# Antibody Fv variants against a DUF3303 domain-containing protein

Target, a DUF3303 domain-containing protein (residues unprefixed): MTNRIKFIWDFHGPNGKPTAEHHIKHLGEFVEAKNLQNTILGVEQITPNHHIAFLVVDKELMDSLRAILKPNRGQYYEEE

Starting Fv (heavy chain H: and light chain L:, each numbered sequentially): VH: QITLKESGPTLVKPTQTLTLTCTFSGFSLSTPDVAVSWIRQPPGKALEWLASITSVDWIDYNPSLKSRLTVTKDTSKNQVVLTMTNMDPVDTATYYCARINITTLDYWGQGTLVTVSS VL: DIQMTQSPSSLSTSVGDRVTITCRASQDIGGALAWYQQKPGKAPKLLIYDASSLQSGVASRFSGSGSGTDFTFTISSLQPEDVATYFCQQYEDLPPTFGQGTKLEIK

All structures and binding effects described here are computed, and none has been measured.

## 1. L:A32N

This CDR-L1 mutation is predicted to be damaging, so the starting design remains the reference. L:Ala32 rests against target His12. Asparagine keeps that contact and adds a hydrogen bond, but L:Tyr91 loses its own packing against the same histidine. The larger side chain may disturb the fit around His12 by more than the new bond can repay.

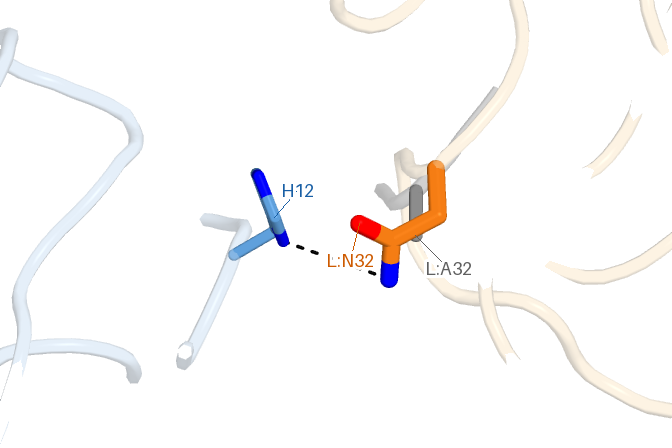
L:A32N beside target His12, with the old side chain in gray, the new one in orange and the target in blue. Throughout, dashed lines are the polar contacts of just the one model drawn; the text counts only contacts that most of the models share.

## 2. H:I59Q

Glutamine at this CDR-H2 position is predicted to be tolerated, with no gain that would change the reference. H:Ile59 hydrogen-bonds to target Arg66 through its backbone, and glutamine does the same. A main-chain bond needs no particular side chain, which probably explains why a polar residue can replace a hydrophobic one here.

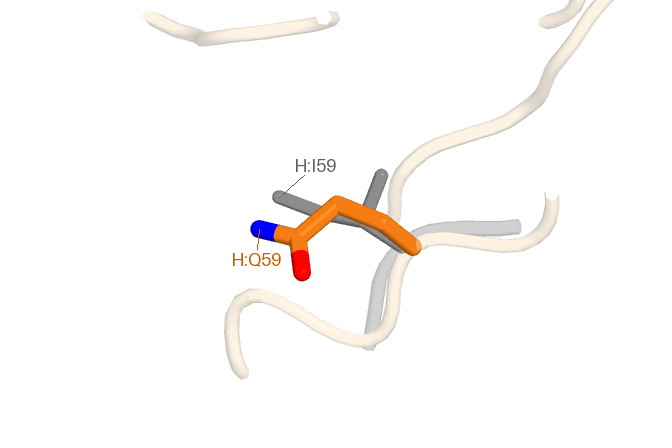
H:I59Q, with no target residue near enough to be shown.

## 3. H:P32A

Replacing this CDR-H1 proline with alanine is expected to reduce affinity, and the mutation is dropped. H:Pro32 lies against Glu78 near the target's C-terminus, whereas alanine contacts Gln75 instead. The cost may come from losing the Glu78 contact, or from freeing a backbone that the proline ring holds in shape.

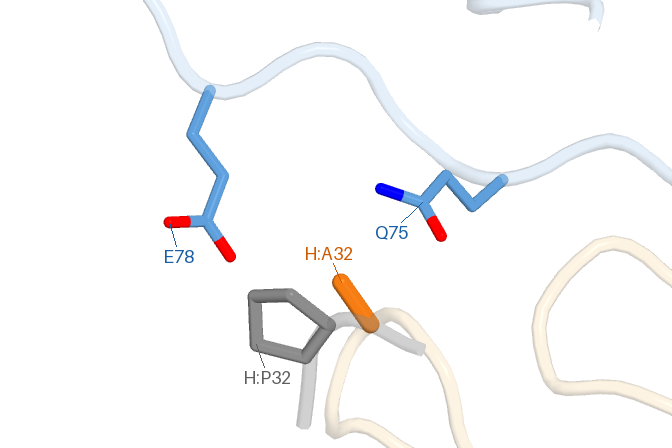
H:P32A with target Gln75 and Glu78.

## 4. L:E92D

Shortening this CDR-L3 side chain leaves predicted affinity about the same, and the reference keeps glutamate. L:Glu92 only grazes target His12 and Asn72, and aspartate retains just the faint contact with Asn72. With the charge conserved and so little interaction to begin with, there seems to be little to lose.

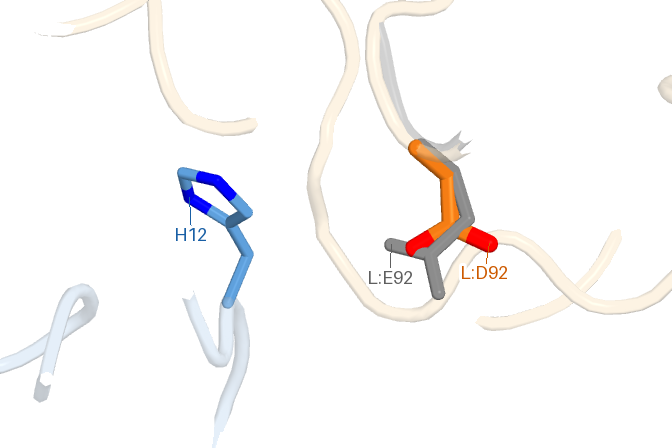
L:E92D near target His12.

## 5. H:I102L

Leucine at this CDR-H3 position is predicted to be advantageous, and the variant becomes the reference. H:Ile102 makes only glancing contact with target Ile46, His50 and Arg73, while leucine settles against Ile46 on a target strand. The two side chains are equal in size, but leucine branches one carbon farther from the backbone, which plausibly brings its methyl groups within better reach of that hydrophobic partner.

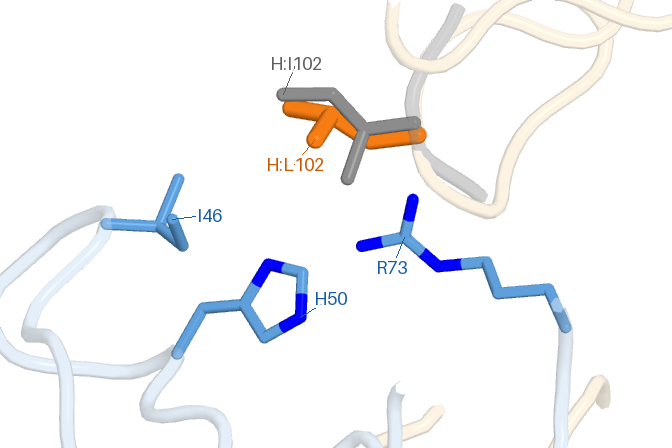
H:I102L among target Ile46, His50 and Arg73.

## 6. H:P32Y

A tyrosine here in CDR-H1 is expected to reduce affinity sharply, so proline stays. The aromatic side chain keeps the contact with target Glu78 and adds one with Tyr76, but H:Leu102 no longer sits against Ile46. Making room for the ring may shift the binder at the expense of CDR-H3. Since alanine also does worse, proline's constraint on the loop may matter as well.

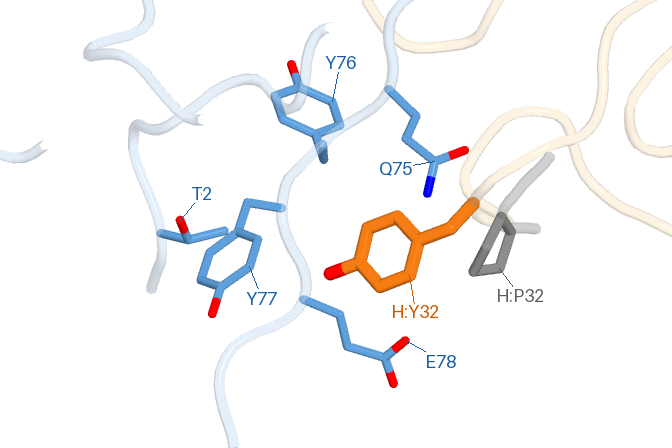
H:P32Y with target Thr2 and the stretch from Gln75 to Glu78.

## 7. L:S53D

This CDR-L2 mutation is expected to enhance affinity, and it joins H:I102L in the reference. L:Ser53 scarcely reaches Asn49 in a target loop, whereas aspartate forms a hydrogen bond with it. A carboxylate extends farther than a serine hydroxyl and is a good acceptor for an asparagine amide, so the added bond is the likely source of the gain.

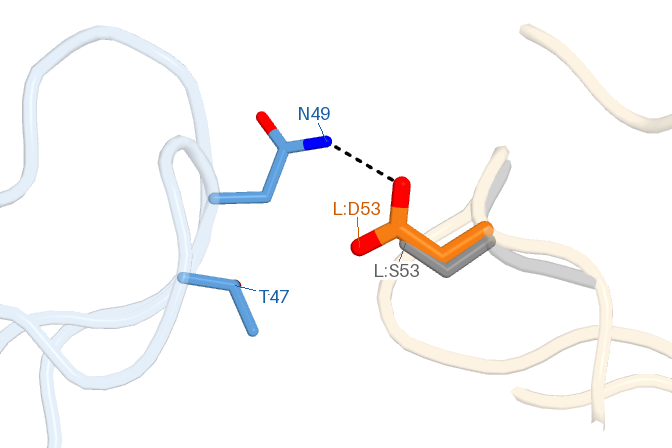
L:S53D with target Thr47 and Asn49.

## 8. H:V56L

The larger leucine is predicted to be tolerated at this CDR-H2 site but brings no benefit, and valine is retained. H:Val56 sits on a largely hydrophobic patch formed by target Ile5, Met62, Gln75 and Tyr76. Leucine covers the same residues and also reaches Gly74. Valine apparently buries the useful part of this surface already.

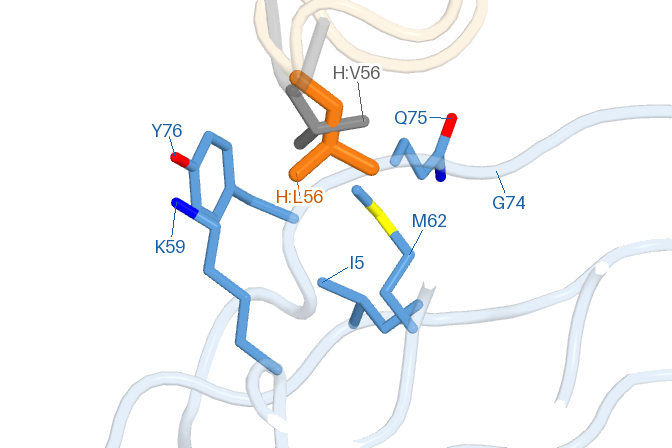
H:V56L with target Ile5, Lys59, Met62, Gly74, Gln75 and Tyr76.

## 9. H:T54N

Asparagine at this CDR-H2 position is predicted to be advantageous and is carried forward in the new reference. H:Thr54 merely brushes target Gly74, while asparagine hydrogen-bonds to the backbone of that strand residue. H:Asp33 also gains a hydrogen bond to target Gln75. The longer amide side chain appears to bridge a gap that threonine cannot, although the contributions of the new bonds cannot be separated.

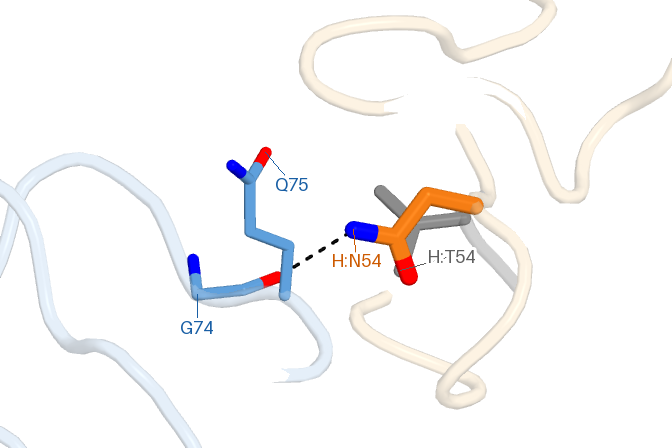
H:T54N beside target Gly74 and Gln75.

## 10. L:G31Q

Predicted affinity hardly moves with glutamine at this CDR-L1 site, and the reference is unchanged. L:Gly31 shares a main-chain hydrogen bond with target His12. Glutamine replaces it with packing against His12 and Gly13, and the bond from L:Ser52 to target Asn49 also disappears. The added packing seems roughly to offset the lost polar contacts.

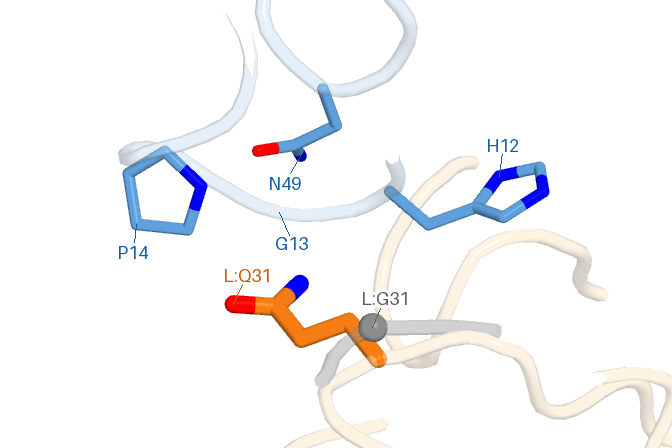
L:G31Q with target His12, Gly13, Pro14 and Asn49.

## 11. H:W58T

This CDR-H2 mutation is predicted to be severely damaging and is not kept. H:Trp58 spreads across target Phe7, Met62, Arg66, Pro71, Arg73 and Gly74, where a helix meets the strands. With threonine, the Fv is modelled in a different binding arrangement, and the residue has only a faint contact with Pro14. This suggests that the broad indole ring anchors the binder at its site.

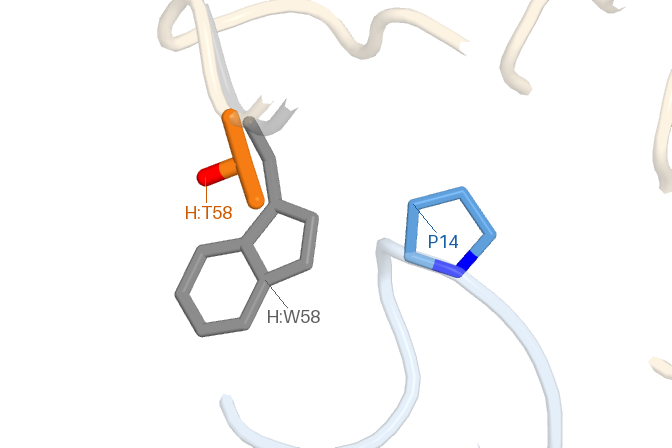
H:W58T near target Pro14, with the previous binder superimposed on the new binding arrangement.

## 12. H:V56I

Isoleucine at this CDR-H2 position is expected to leave affinity essentially unchanged, so the reference still carries valine. Like leucine, it keeps the contacts with target Ile5, Met62, Gln75 and Tyr76 and extends to Gly74. The patch seems to accept any of these aliphatic side chains, regardless of branching, without rewarding the extra carbon.

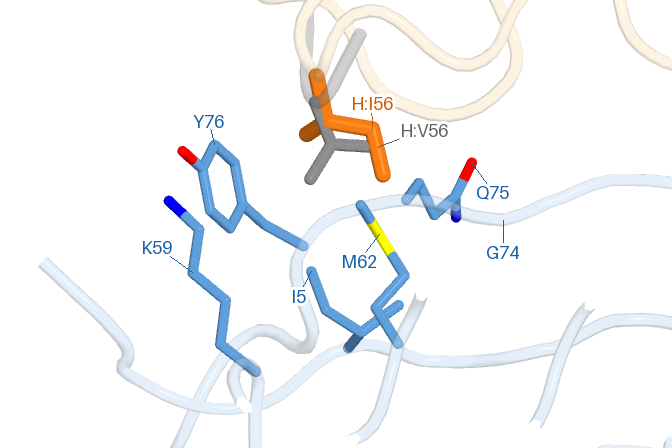
H:V56I with target Ile5, Lys59, Met62, Gly74, Gln75 and Tyr76.

## 13. H:W58L

Exchanging the CDR-H2 tryptophan for leucine is expected to reduce affinity greatly, and tryptophan stays. Leucine still lies against target Arg66 and Arg73 but gives up Phe7, Met62, Pro71 and Gly74. Taken with the threonine variant, this implies that hydrophobic character alone is insufficient and that the site needs the area of a large, flat ring.

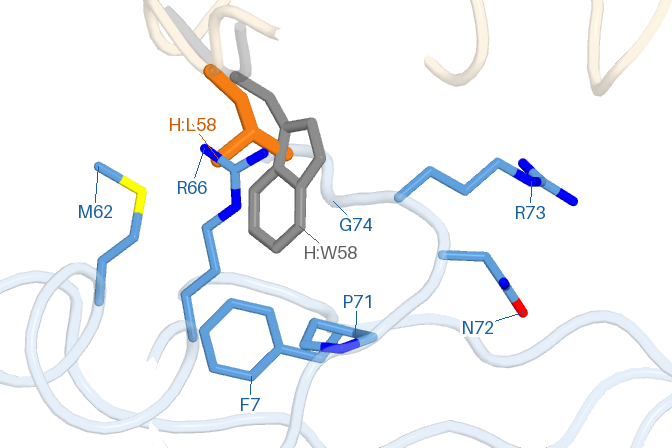
H:W58L with target Phe7, Met62, Arg66 and the stretch from Pro71 to Gly74.

## 14. H:T103I

Isoleucine at this CDR-H3 site is predicted to be highly damaging, and the reference keeps threonine. H:Thr103 fits against target Asp10 and His12, while isoleucine retains only His12. Swapping a hydroxyl for a bulkier hydrocarbon group probably suits the charged Asp10 poorly, though the contacts alone do not fully explain so large a penalty.

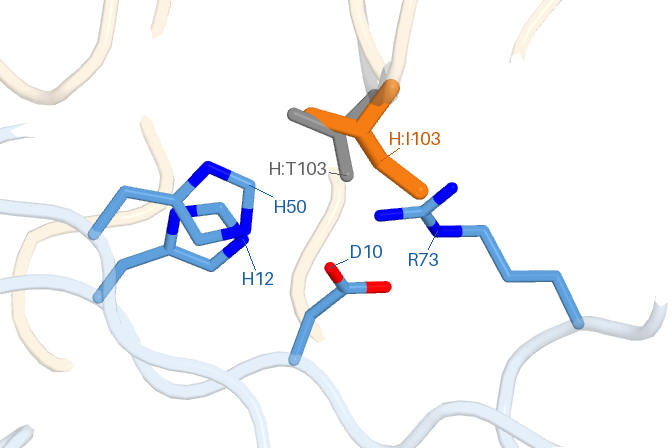
H:T103I among target Asp10, His12, His50 and Arg73.

## 15. L:Y91F

Removing the hydroxyl from this CDR-L3 tyrosine is predicted to be tolerated, but the variant does not displace the reference. Phenylalanine leans on target His12 just as L:Tyr91 does. The aromatic ring therefore appears to supply the interaction, with little help from the hydroxyl.

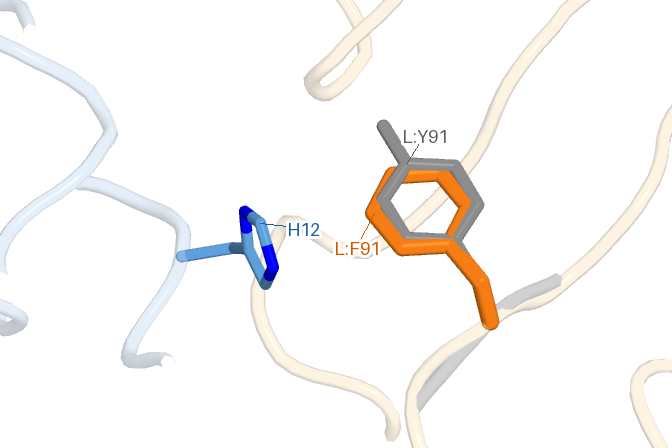
L:Y91F next to target His12.

## 16. L:S52Q

This CDR-L2 mutation is predicted to be neutral, and serine is retained. L:Ser52 hydrogen-bonds to target Asn49, whereas glutamine makes only marginal contact with it. The bond seems dispensable, perhaps because the neighbouring L:Asp53 also engages Asn49.

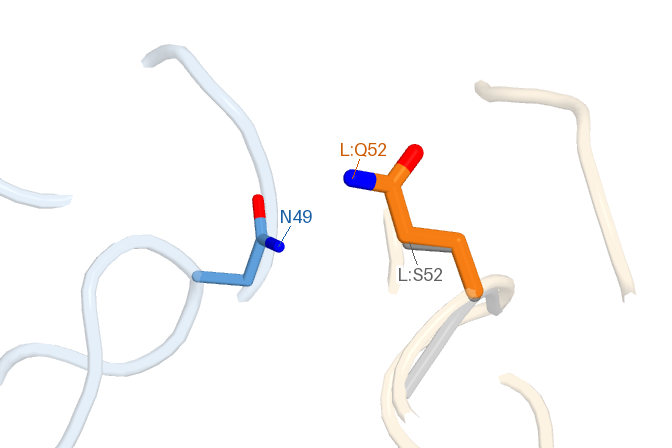
L:S52Q near target Asn49.

## The final design and what the target favors

The best design overall carries H:T54N/H:I102L/L:S53D. It is predicted to bind far better than the starting design, and its interface is modelled with confidence.

Final sequence: VH: QITLKESGPTLVKPTQTLTLTCTFSGFSLSTPDVAVSWIRQPPGKALEWLASINSVDWIDYNPSLKSRLTVTKDTSKNQVVLTMTNMDPVDTATYYCARINLTTLDYWGQGTLVTVSS VL: DIQMTQSPSSLSTSVGDRVTITCRASQDIGGALAWYQQKPGKAPKLLIYDASDLQSGVASRFSGSGSGTDFTFTISSLQPEDVATYFCQQYEDLPPTFGQGTKLEIK

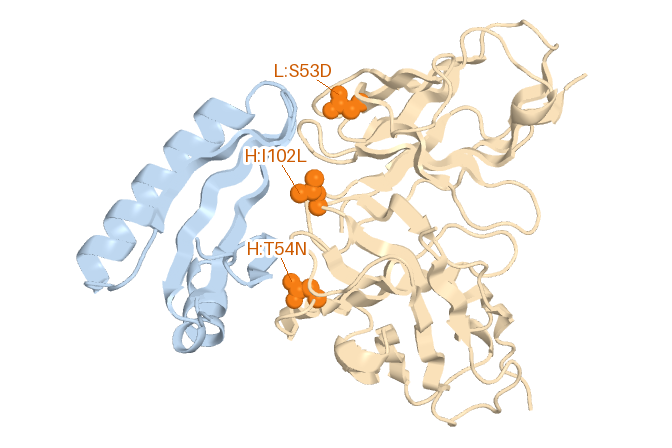
The whole final complex, with the target in pale blue, the binder in pale orange and the side chains of H:T54N/H:I102L/L:S53D as orange spheres.

The predictions favor a heavy chain anchored by tryptophan at H:58, between the target helix bearing Met62 and Arg66 and the adjacent strands. Beside it, H:56 suits an aliphatic residue, with valine, leucine and isoleucine about equal. Polar contacts surround this core: H:Asn54 bonds to the backbone of target Gly74, while H:Asp33 and H:Asp60 form salt bridges with Arg73 and Arg66, respectively, although no variant tests those aspartates. Proline is preferred at H:32 and the small, polar threonine at H:103. Leucine is favored over isoleucine at H:102, but its packing against Ile46 is not among the final model's main contacts, so that explanation remains tentative.

For the light chain, the predictions favor a small residue at L:32 and an aromatic ring at L:91 around target His12, which also hydrogen-bonds to L:Asp50, together with an acceptor such as aspartate at L:53 facing Asn49. Positions H:59, L:31, L:52 and L:92 each tolerate the substitution tried.

The changes to avoid, by these predictions, are shrinking H:Trp58, replacing H:Pro32, placing a larger hydrophobic residue at H:103 and crowding His12 from L:32. An added contact does not by itself improve predicted binding, especially when it displaces one that the interface already has.